Engineer: The target is a META domain-containing protein from Gulosibacter.

Target sequence: MPRLPFVGRYVFSALAATAGFLFLTSCSAEEAAPVPSPHGFWGSEASDQPNLSFSGDTVHGTDGCNRLNGTWRHDVNDRIRFEEITSTRMHCDWVNTWLEELDTAVIHGDEMHVFNSSGVEIGTLTKN

Starting minibinder: SDRLRQFIRVVLRRIRRLIREGPNRRRVEELISEIRKHMRERFGNDPEAEAAFLAFAAYLESLV

Predicted complex (target, then binder):
Amino acid sequence: MPRLPFVGRYVFSALAATAGFLFLTSCSAEEAAPVPSPHGFWGSEASDQPNLSFSGDTVHGTDGCNRLNGTWRHDVNDRIRFEEITSTRMHCDWVNTWLEELDTAVIHGDEMHVFNSSGVEIGTLTKN
Amino acid sequence: SDRLRQFIRVVLRRIRRLIREGPNRRRVEELISEIRKHMRERFGNDPEAEAAFLAFAAYLESLV
């Protein structure tokens, strides 16, 4: 019987040690979390609609008017940074070419949120 | 819808260009026809798109 009355004392001691272990485990585990990959296709293949296709470290697509080509990398905090994006030079009076201003992006679920160089969100692309 | 909002920005850009170039009856009628054509191609008979078109047409007609 003496051992059962003191189970509460071991539980307190185990909880204190467990709490310390949880702090260390939480810090390490969260820092190692996998980074979401943008690989695949985002947007629409419909005429006049923007899209991006990511493969390896390259990205290709359209702003609905012009072809876009370049590279990408992860920036801080899992942000996608577009680099050396080139574009063809067609004129399309009736297309909103908002994706042309792309600079960075973030992925939330099935949506890629795209930002310009001023950090303003310029649009979203839905994963296909 | 986001797609309709983005197209409305295109229409506003075209209206600003018309005003800058000098609205006249021919240019107004041509722009109304182009807006209708391109809006129908994208949105069909969507009621929100049709309402936006009617508002644009009324405004453009008021310029002449």
């Amino acid at each position: 019987m003496p051992r059962l009355p003191f189970v509460g004392r071991y539980v307190f001691s185990a909880l204190a040690a467990t709490a310390g272990f949880l702090f260390l485990t939480s810090c390490s585990a969260e820092e190692a979390a996998p980074v979401p990959s943008p690989h695949g296709f985002w947007g629409s293949e419909a005429s006049d609609q923007p899209n991006l296709s990511f493969s390896g470290d390259t990205v290709h697509g359209t702003d609905g008017c012009n072809r876009l080509n370049g590279t990408w990398r992860h920036d801080v905090n899992d942000r996608i940074r577009f680099e050396e994006i080139t574009s063809t030079r067609m004129h399309c009076d009736w297309v909103n070419t908002w994706l042309e201003e792309l600079d960075t992006a973030v992925i939330h679920g099935d949506e890629m949120h795209v930002f310009n160089s001023s950090g303003v969100e310029i649009g979203t692309l839905t994963k296909n | 819808s986001d797609r309709l909002r983005q197209f409305i920005r295109v229409v506003l850009r075209r209206i600003r260009r018309l005003i800058r170039e000098g609205p006249n009856r021919r240019r107004v009628e041509e722009l109304i026809s182009e807006i209708r054509k391109h809006m129908r191609e994208r949105f069909g008979n969507d009621p929100e798109a049709e309402a936006a078109f009617l508002a644009f047409a009324a405004y453009l007609e008021s310029l002449v």

Analyst: All structures and binding outcomes here are computed predictions, with nothing measured in an assay.

Engineer: The first mutant is E34W, on the binder's second helix, where the glutamate rests against the target's W94. What happens?

Analyst: Predicted affinity is much lower than for the starting design, which stays in place. The mutant cannot be placed reliably on the target. Perhaps a second bulky ring has too little room beside W94.

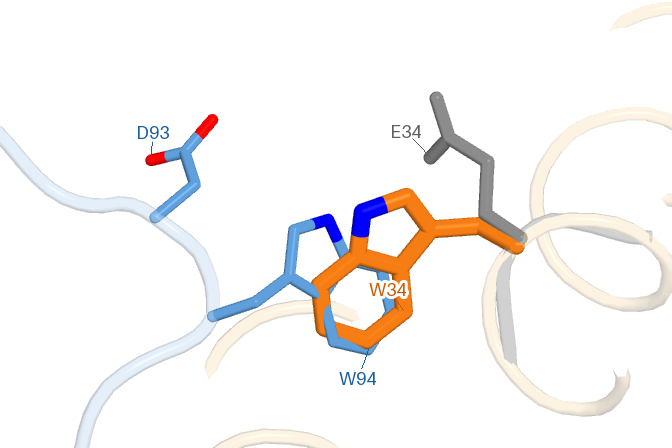
E34W, overlaid on the earlier pose near target D93 and W94, with the old side chain gray, the new one orange and target residues blue. Here and below, any dashes link polar atoms that lie close in one sampled model; the text goes by what most predictions agree on, which may be fewer bonds.

Engineer: On the first helix, binder R13 hydrogen-bonds to the backbone of target D93. How does R13K fare?

Analyst: It has lower predicted affinity, and its position on the target is uncertain. Lysine keeps the positive charge, so the backbone bond may depend on arginine's longer reach and forked hydrogen-bonding tip.

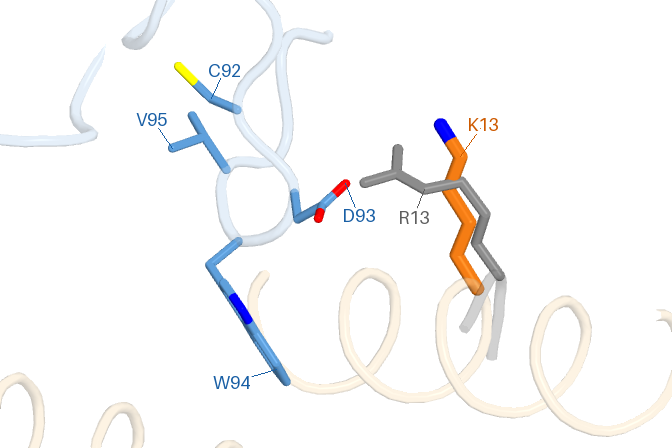
R13K beside target C92, D93, W94 and V95.

Engineer: Binder R42, on the second helix, forms a salt bridge with target D48 and a hydrogen bond to the backbone of target W94. What about R42G?

Analyst: Predicted affinity falls sharply, and no dependable binding arrangement emerges. Glycine has no side chain to link those two target loops, and its flexibility may also weaken the helix.

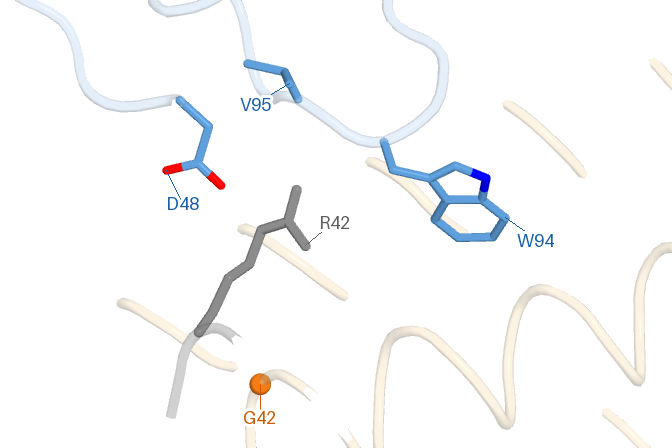
R42G with target D48, W94 and V95.

Engineer: Binder D2, at the start of the first helix, has no lasting contact with the target. What does D2Q do?

Analyst: Predicted affinity is higher, making this the best design so far. Q2 hydrogen-bonds to both the backbone and side chain of T124, on a target strand. Glutamine is longer than aspartate and can donate as well as accept hydrogen bonds, which probably suits this site.

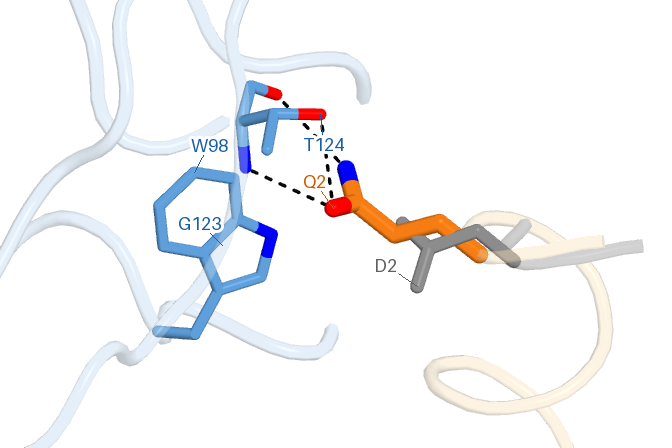
D2Q near target W98, G123 and T124.

Engineer: With Q2 carried forward, consider Q6H. Binder Q6, on the first helix, touches target N96 and W98 and hydrogen-bonds to N96, including through the backbone.

Analyst: This mutation raises predicted affinity and is kept. H6 retains the backbone bond to N96 and contact with both residues. It gives up the other N96 bond but gains hydrogen bonds to target W98 and the backbone of target I122. Its ring, with two nitrogens, seems suited to bridging the target's helix and strand.

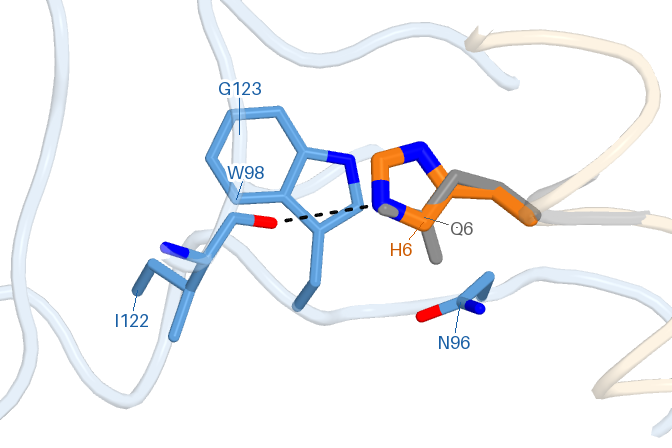
Q6H among target N96, W98, I122 and G123.

Engineer: What if that histidine, bonded to target N96, W98 and I122, becomes asparagine in H6N?

Analyst: The mutant is far lower in predicted affinity. N6 only grazes N96, and binder Q2 loses its contact with target G123 and its bond to the backbone of target T124. Asparagine may be too short to span the site, unsettling its neighbour too.

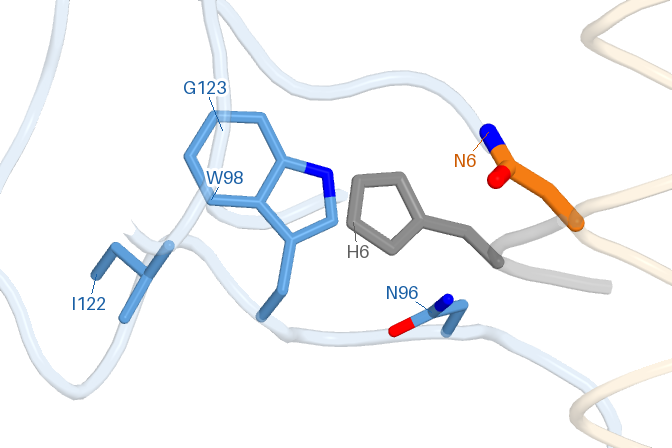
H6N with target N96, W98, I122 and G123.

Engineer: Back on the best design so far, R14 in the first helix lies against target W94. What follows from R14E?

Analyst: A large drop in predicted affinity, with no trustworthy placement. The new negative charge may be repelled by nearby target D93, and glutamate lacks arginine's attraction to the face of an aromatic ring.

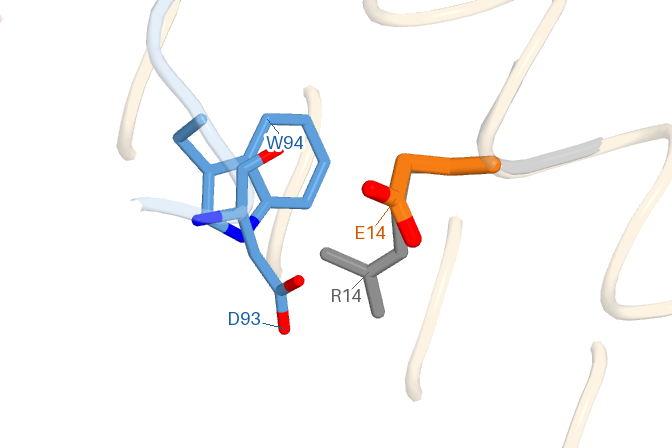
R14E, overlaid on the earlier pose, beside target D93 and W94.

Engineer: R42K changes the binder arginine that links target D48 to the backbone of target W94. How does it compare?

Analyst: Predicted affinity is lower. K42 keeps the D48 salt bridge but loses the backbone hydrogen bond, suggesting that charge supplies only part of what arginine offers here.

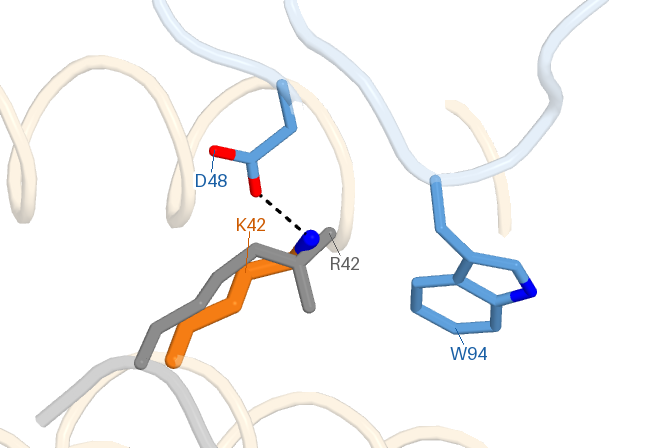
R42K with target D48 and W94.

Engineer: And H6K, replacing the binder ring that sits against target N96 and W98 and bonds to target I122?

Analyst: That lowers predicted affinity greatly and leaves the binding mode unresolved. A flexible chain ending in one charged group probably cannot reproduce the ring's packing and hydrogen-bond geometry.

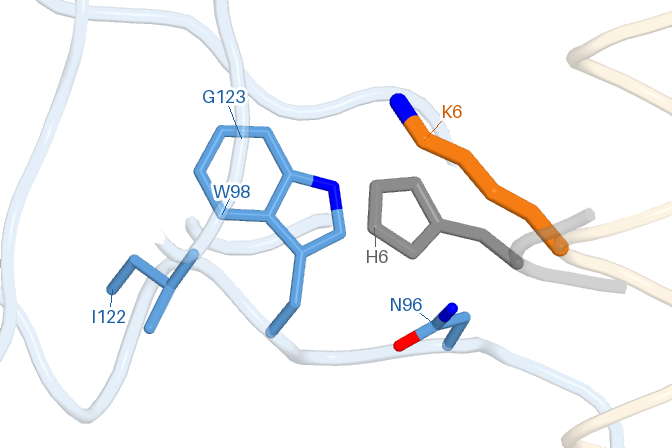
H6K near target N96, W98, I122 and G123.

Engineer: R42Q puts a neutral amide where the binder's arginine meets target D48 and W94. What is the result?

Analyst: Much lower predicted affinity. The binder shifts, and Q42 hydrogen-bonds to target N96 instead. Binder R3 gains a backbone bond with N96, while binder Q2 leaves target G123 and T124 for V120 and I122. With the glycine and lysine mutants, this suggests that both arginine's charge and its backbone bond help position the binder.

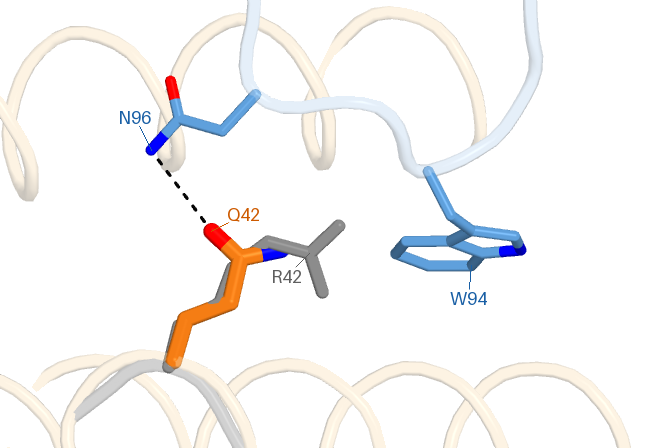
R42Q near target W94 and N96, with the earlier binder overlaid on the new pose.

Engineer: In the best design so far, Q2 lies along target G123 and T124 and hydrogen-bonds to the latter. What about Q2L?

Analyst: Predicted affinity is far lower, and the binder's placement is unreliable. Leucine is similar in size, but its side chain cannot hydrogen-bond, so the polar contacts are probably what matters.

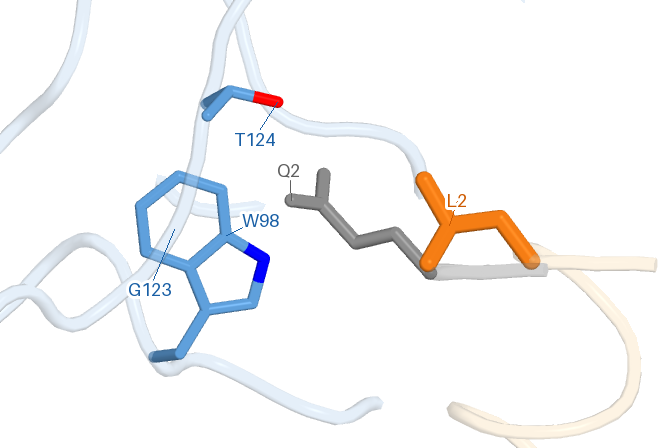
Q2L beside target W98, G123 and T124.

Engineer: Next door, binder R3 touches Q49 in a target loop. How does R3E do?

Analyst: Its predicted affinity is much lower, with no well-defined complex. A plausible cause is repulsion from target D48, which forms a salt bridge with R3 in the starting design.

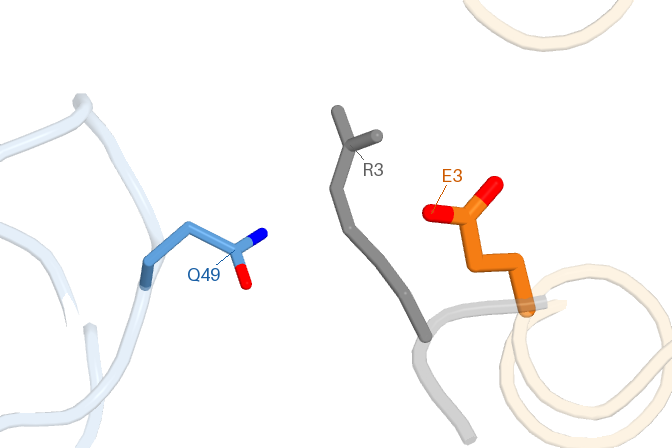
R3E next to target Q49.

Engineer: One mutant combines R3H, R14K and E34K. Binder R3 contacts target Q49, while binder R14 and E34 both contact target W94.

Analyst: Together they lower predicted affinity. H3 adds a hydrogen bond to Q49, K14 gains a salt bridge with target D93, and both lysines touch W94. However, binder R13 and R17 lose their bonds to D93, and binder V10 loses contact with target V95. K14 may compete with those arginines, though no mutation can be singled out.

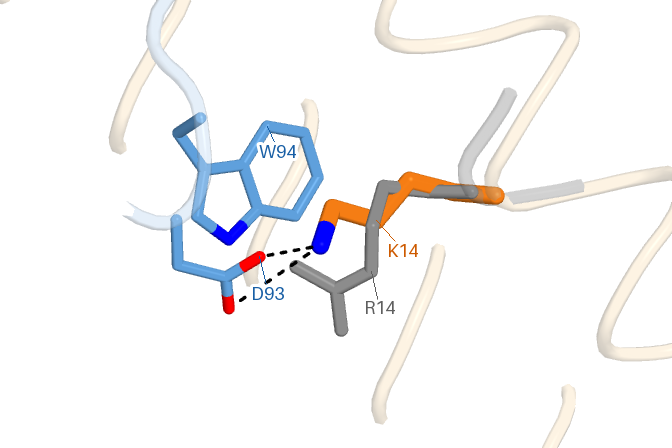
R14K with target D93 and W94.

Engineer: What about F7M, R14K and R42G together? Binder F7 and R14 sit against target W94 from the first helix, and binder R42 bonds to its backbone and to target D48.

Analyst: Predicted affinity drops steeply, and the contacts cannot be read with confidence. R42G alone has a similar effect on the starting design and could be enough, so this says little about methionine at position 7.

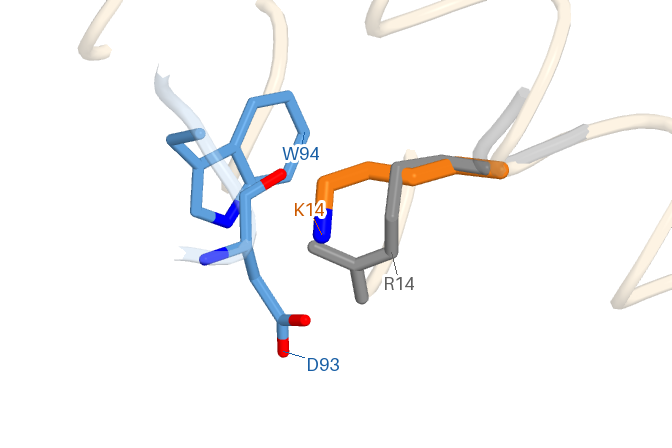
R14K, overlaid on the earlier pose, near target D93 and W94.

Engineer: Now take R9Q, R14H and E30R. On the binder's first helix, R9 only brushes target N96 and R14 touches target W94. E30, on its second helix, has no stable target contact.

Analyst: Predicted affinity is higher, and all three mutations join Q2 and H6 in the best design so far. Q9 hydrogen-bonds to N96. H14 nestles against target D93 and W94 and bonds to the D93 backbone. R30 makes no consistent contact, and binder V10 loses touch with target V95. The new hydrogen bonds may explain the gain, but the credit belongs to the set.

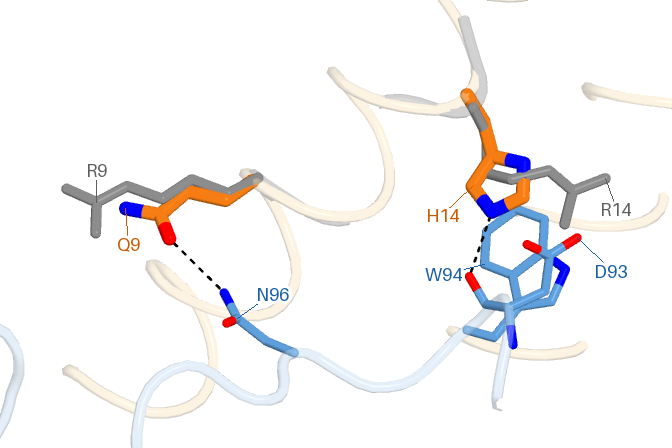
R14H and R9Q with target D93, W94 and N96.

Engineer: From there, what do Q2R, R3E and H14R do? Binder Q2 bonds to target T124, R3 touches target Q49, and H14 meets target D93 and W94.

Analyst: They leave predicted affinity far lower, without a credible placement. R3E is already costly alone, and the two new arginines may disrupt the bonds to T124 and D93, but their effects cannot be separated.

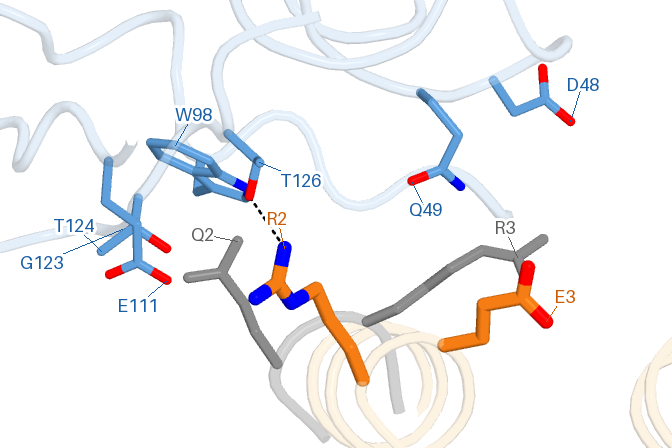
Q2R and R3E with target residues including D48, Q49, G123 and T124.

Engineer: Another mutant has Q2P, Q9R and E34R. Binder Q2 and Q9 hydrogen-bond to target T124 and N96 respectively, and binder E34 touches target W94.

Analyst: Here predicted affinity is much lower. P2 has no lasting contact, R9 scarcely reaches N96, and R34 still touches W94. Binder H6 trades its bonds to target W98 and I122 for another to N96, while binder V10 regains target V95. Proline may loosen this end of the helix from the target strand, although the other mutations could contribute.

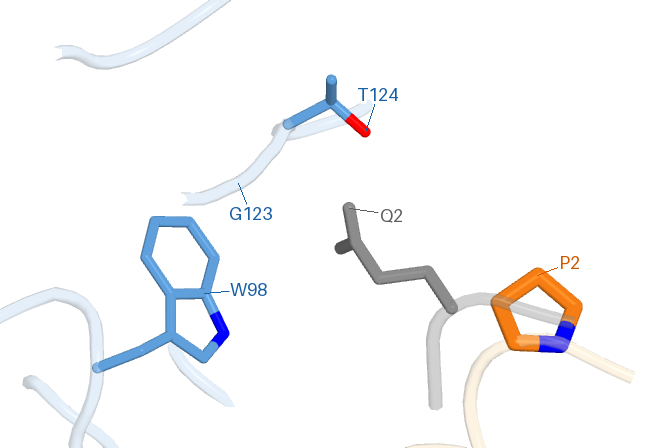
Q2P near target W98, G123 and T124.

Engineer: How does Q2L fare now that the binder carries Q9, H14 and R30? Its Q2 still touches target G123 and bonds to target T124.

Analyst: Predicted affinity is again far lower. L2 makes only glancing contact with T124. Seeing this in both backgrounds strengthens the inference that the site needs a hydrogen-bonding partner.

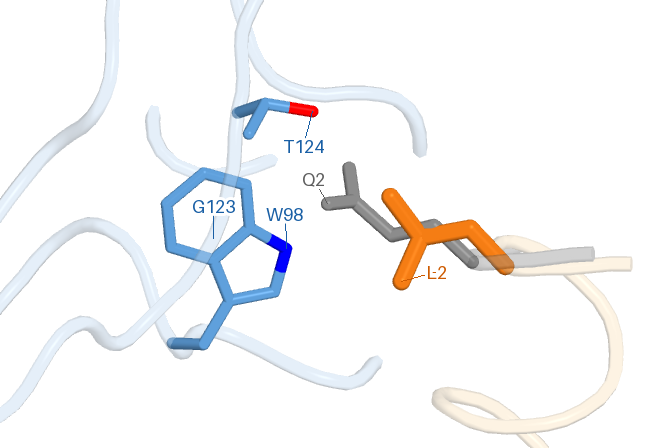
Q2L with target W98, G123 and T124.

Engineer: Binder H14 rests against target D93 and W94 and bonds to the D93 backbone. What does H14K do?

Analyst: It lowers predicted affinity. K14 still touches W94 and forms a salt bridge with D93, but both position 14 and binder R13 lose their bonds to the D93 backbone. Those bonds appear to be worth more here than an added charge pair.

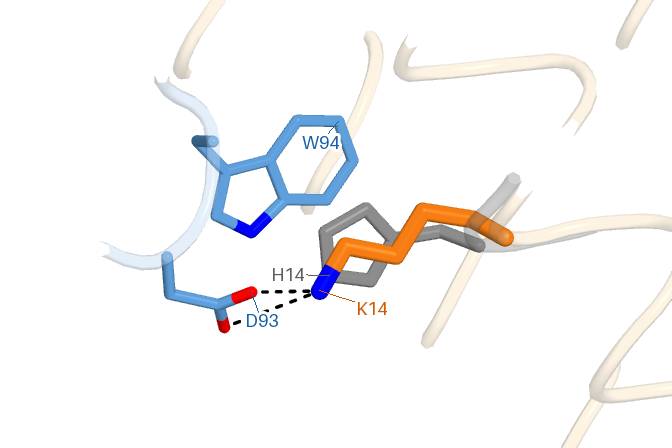
H14K beside target D93 and W94.

Engineer: Which design is best overall?

Analyst: The one carrying D2Q, Q6H, R9Q, R14H and E30R. Its predicted affinity is far higher than the starting design's, and its interface is modelled with confidence.

Final sequence: SQRLRHFIQVVLRHIRRLIREGPNRRRVERLISEIRKHMRERFGNDPEAEAAFLAFAAYLESLV

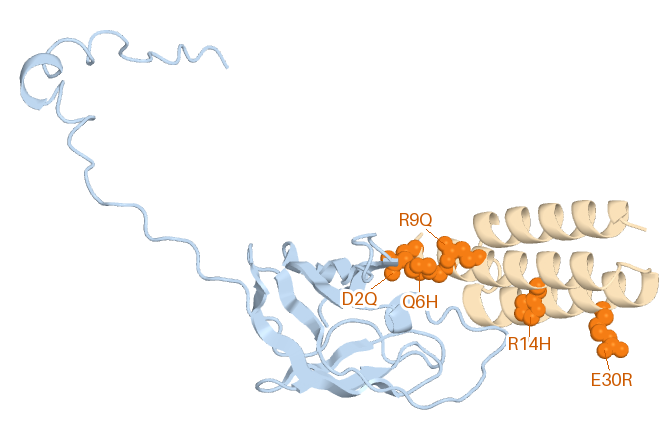
The whole final complex, with the target pale blue, the binder pale orange and side chains that differ from the start as orange spheres.

Engineer: What does this target want from a binder?

Analyst: The predictions favor enclosing target W94 with binder F7, V10, H14, L31, E34, I35 and H38, backed by well-placed polar contacts. On the binder, they favor glutamine at 2 for target T124, histidine at 6 to bridge target N96, W98 and I122, and arginine at 42 to link target D48 with the W94 backbone. Target D93 is held by binder R13, H14 and R17. Binder Q9 adds a bond to N96, though neither its benefit nor that of R30 is isolated.

The predictions disfavor glutamate at binder positions 3 and 14, near the target's aspartates, as well as tryptophan at 34, leucine at 2, asparagine at 6, and glycine or glutamine at 42. Lysine gives lower predicted affinity at 6, 13, 14 and 42, which suggests choosing side chains that can hydrogen-bond to the target's backbone over those that merely complement its charge.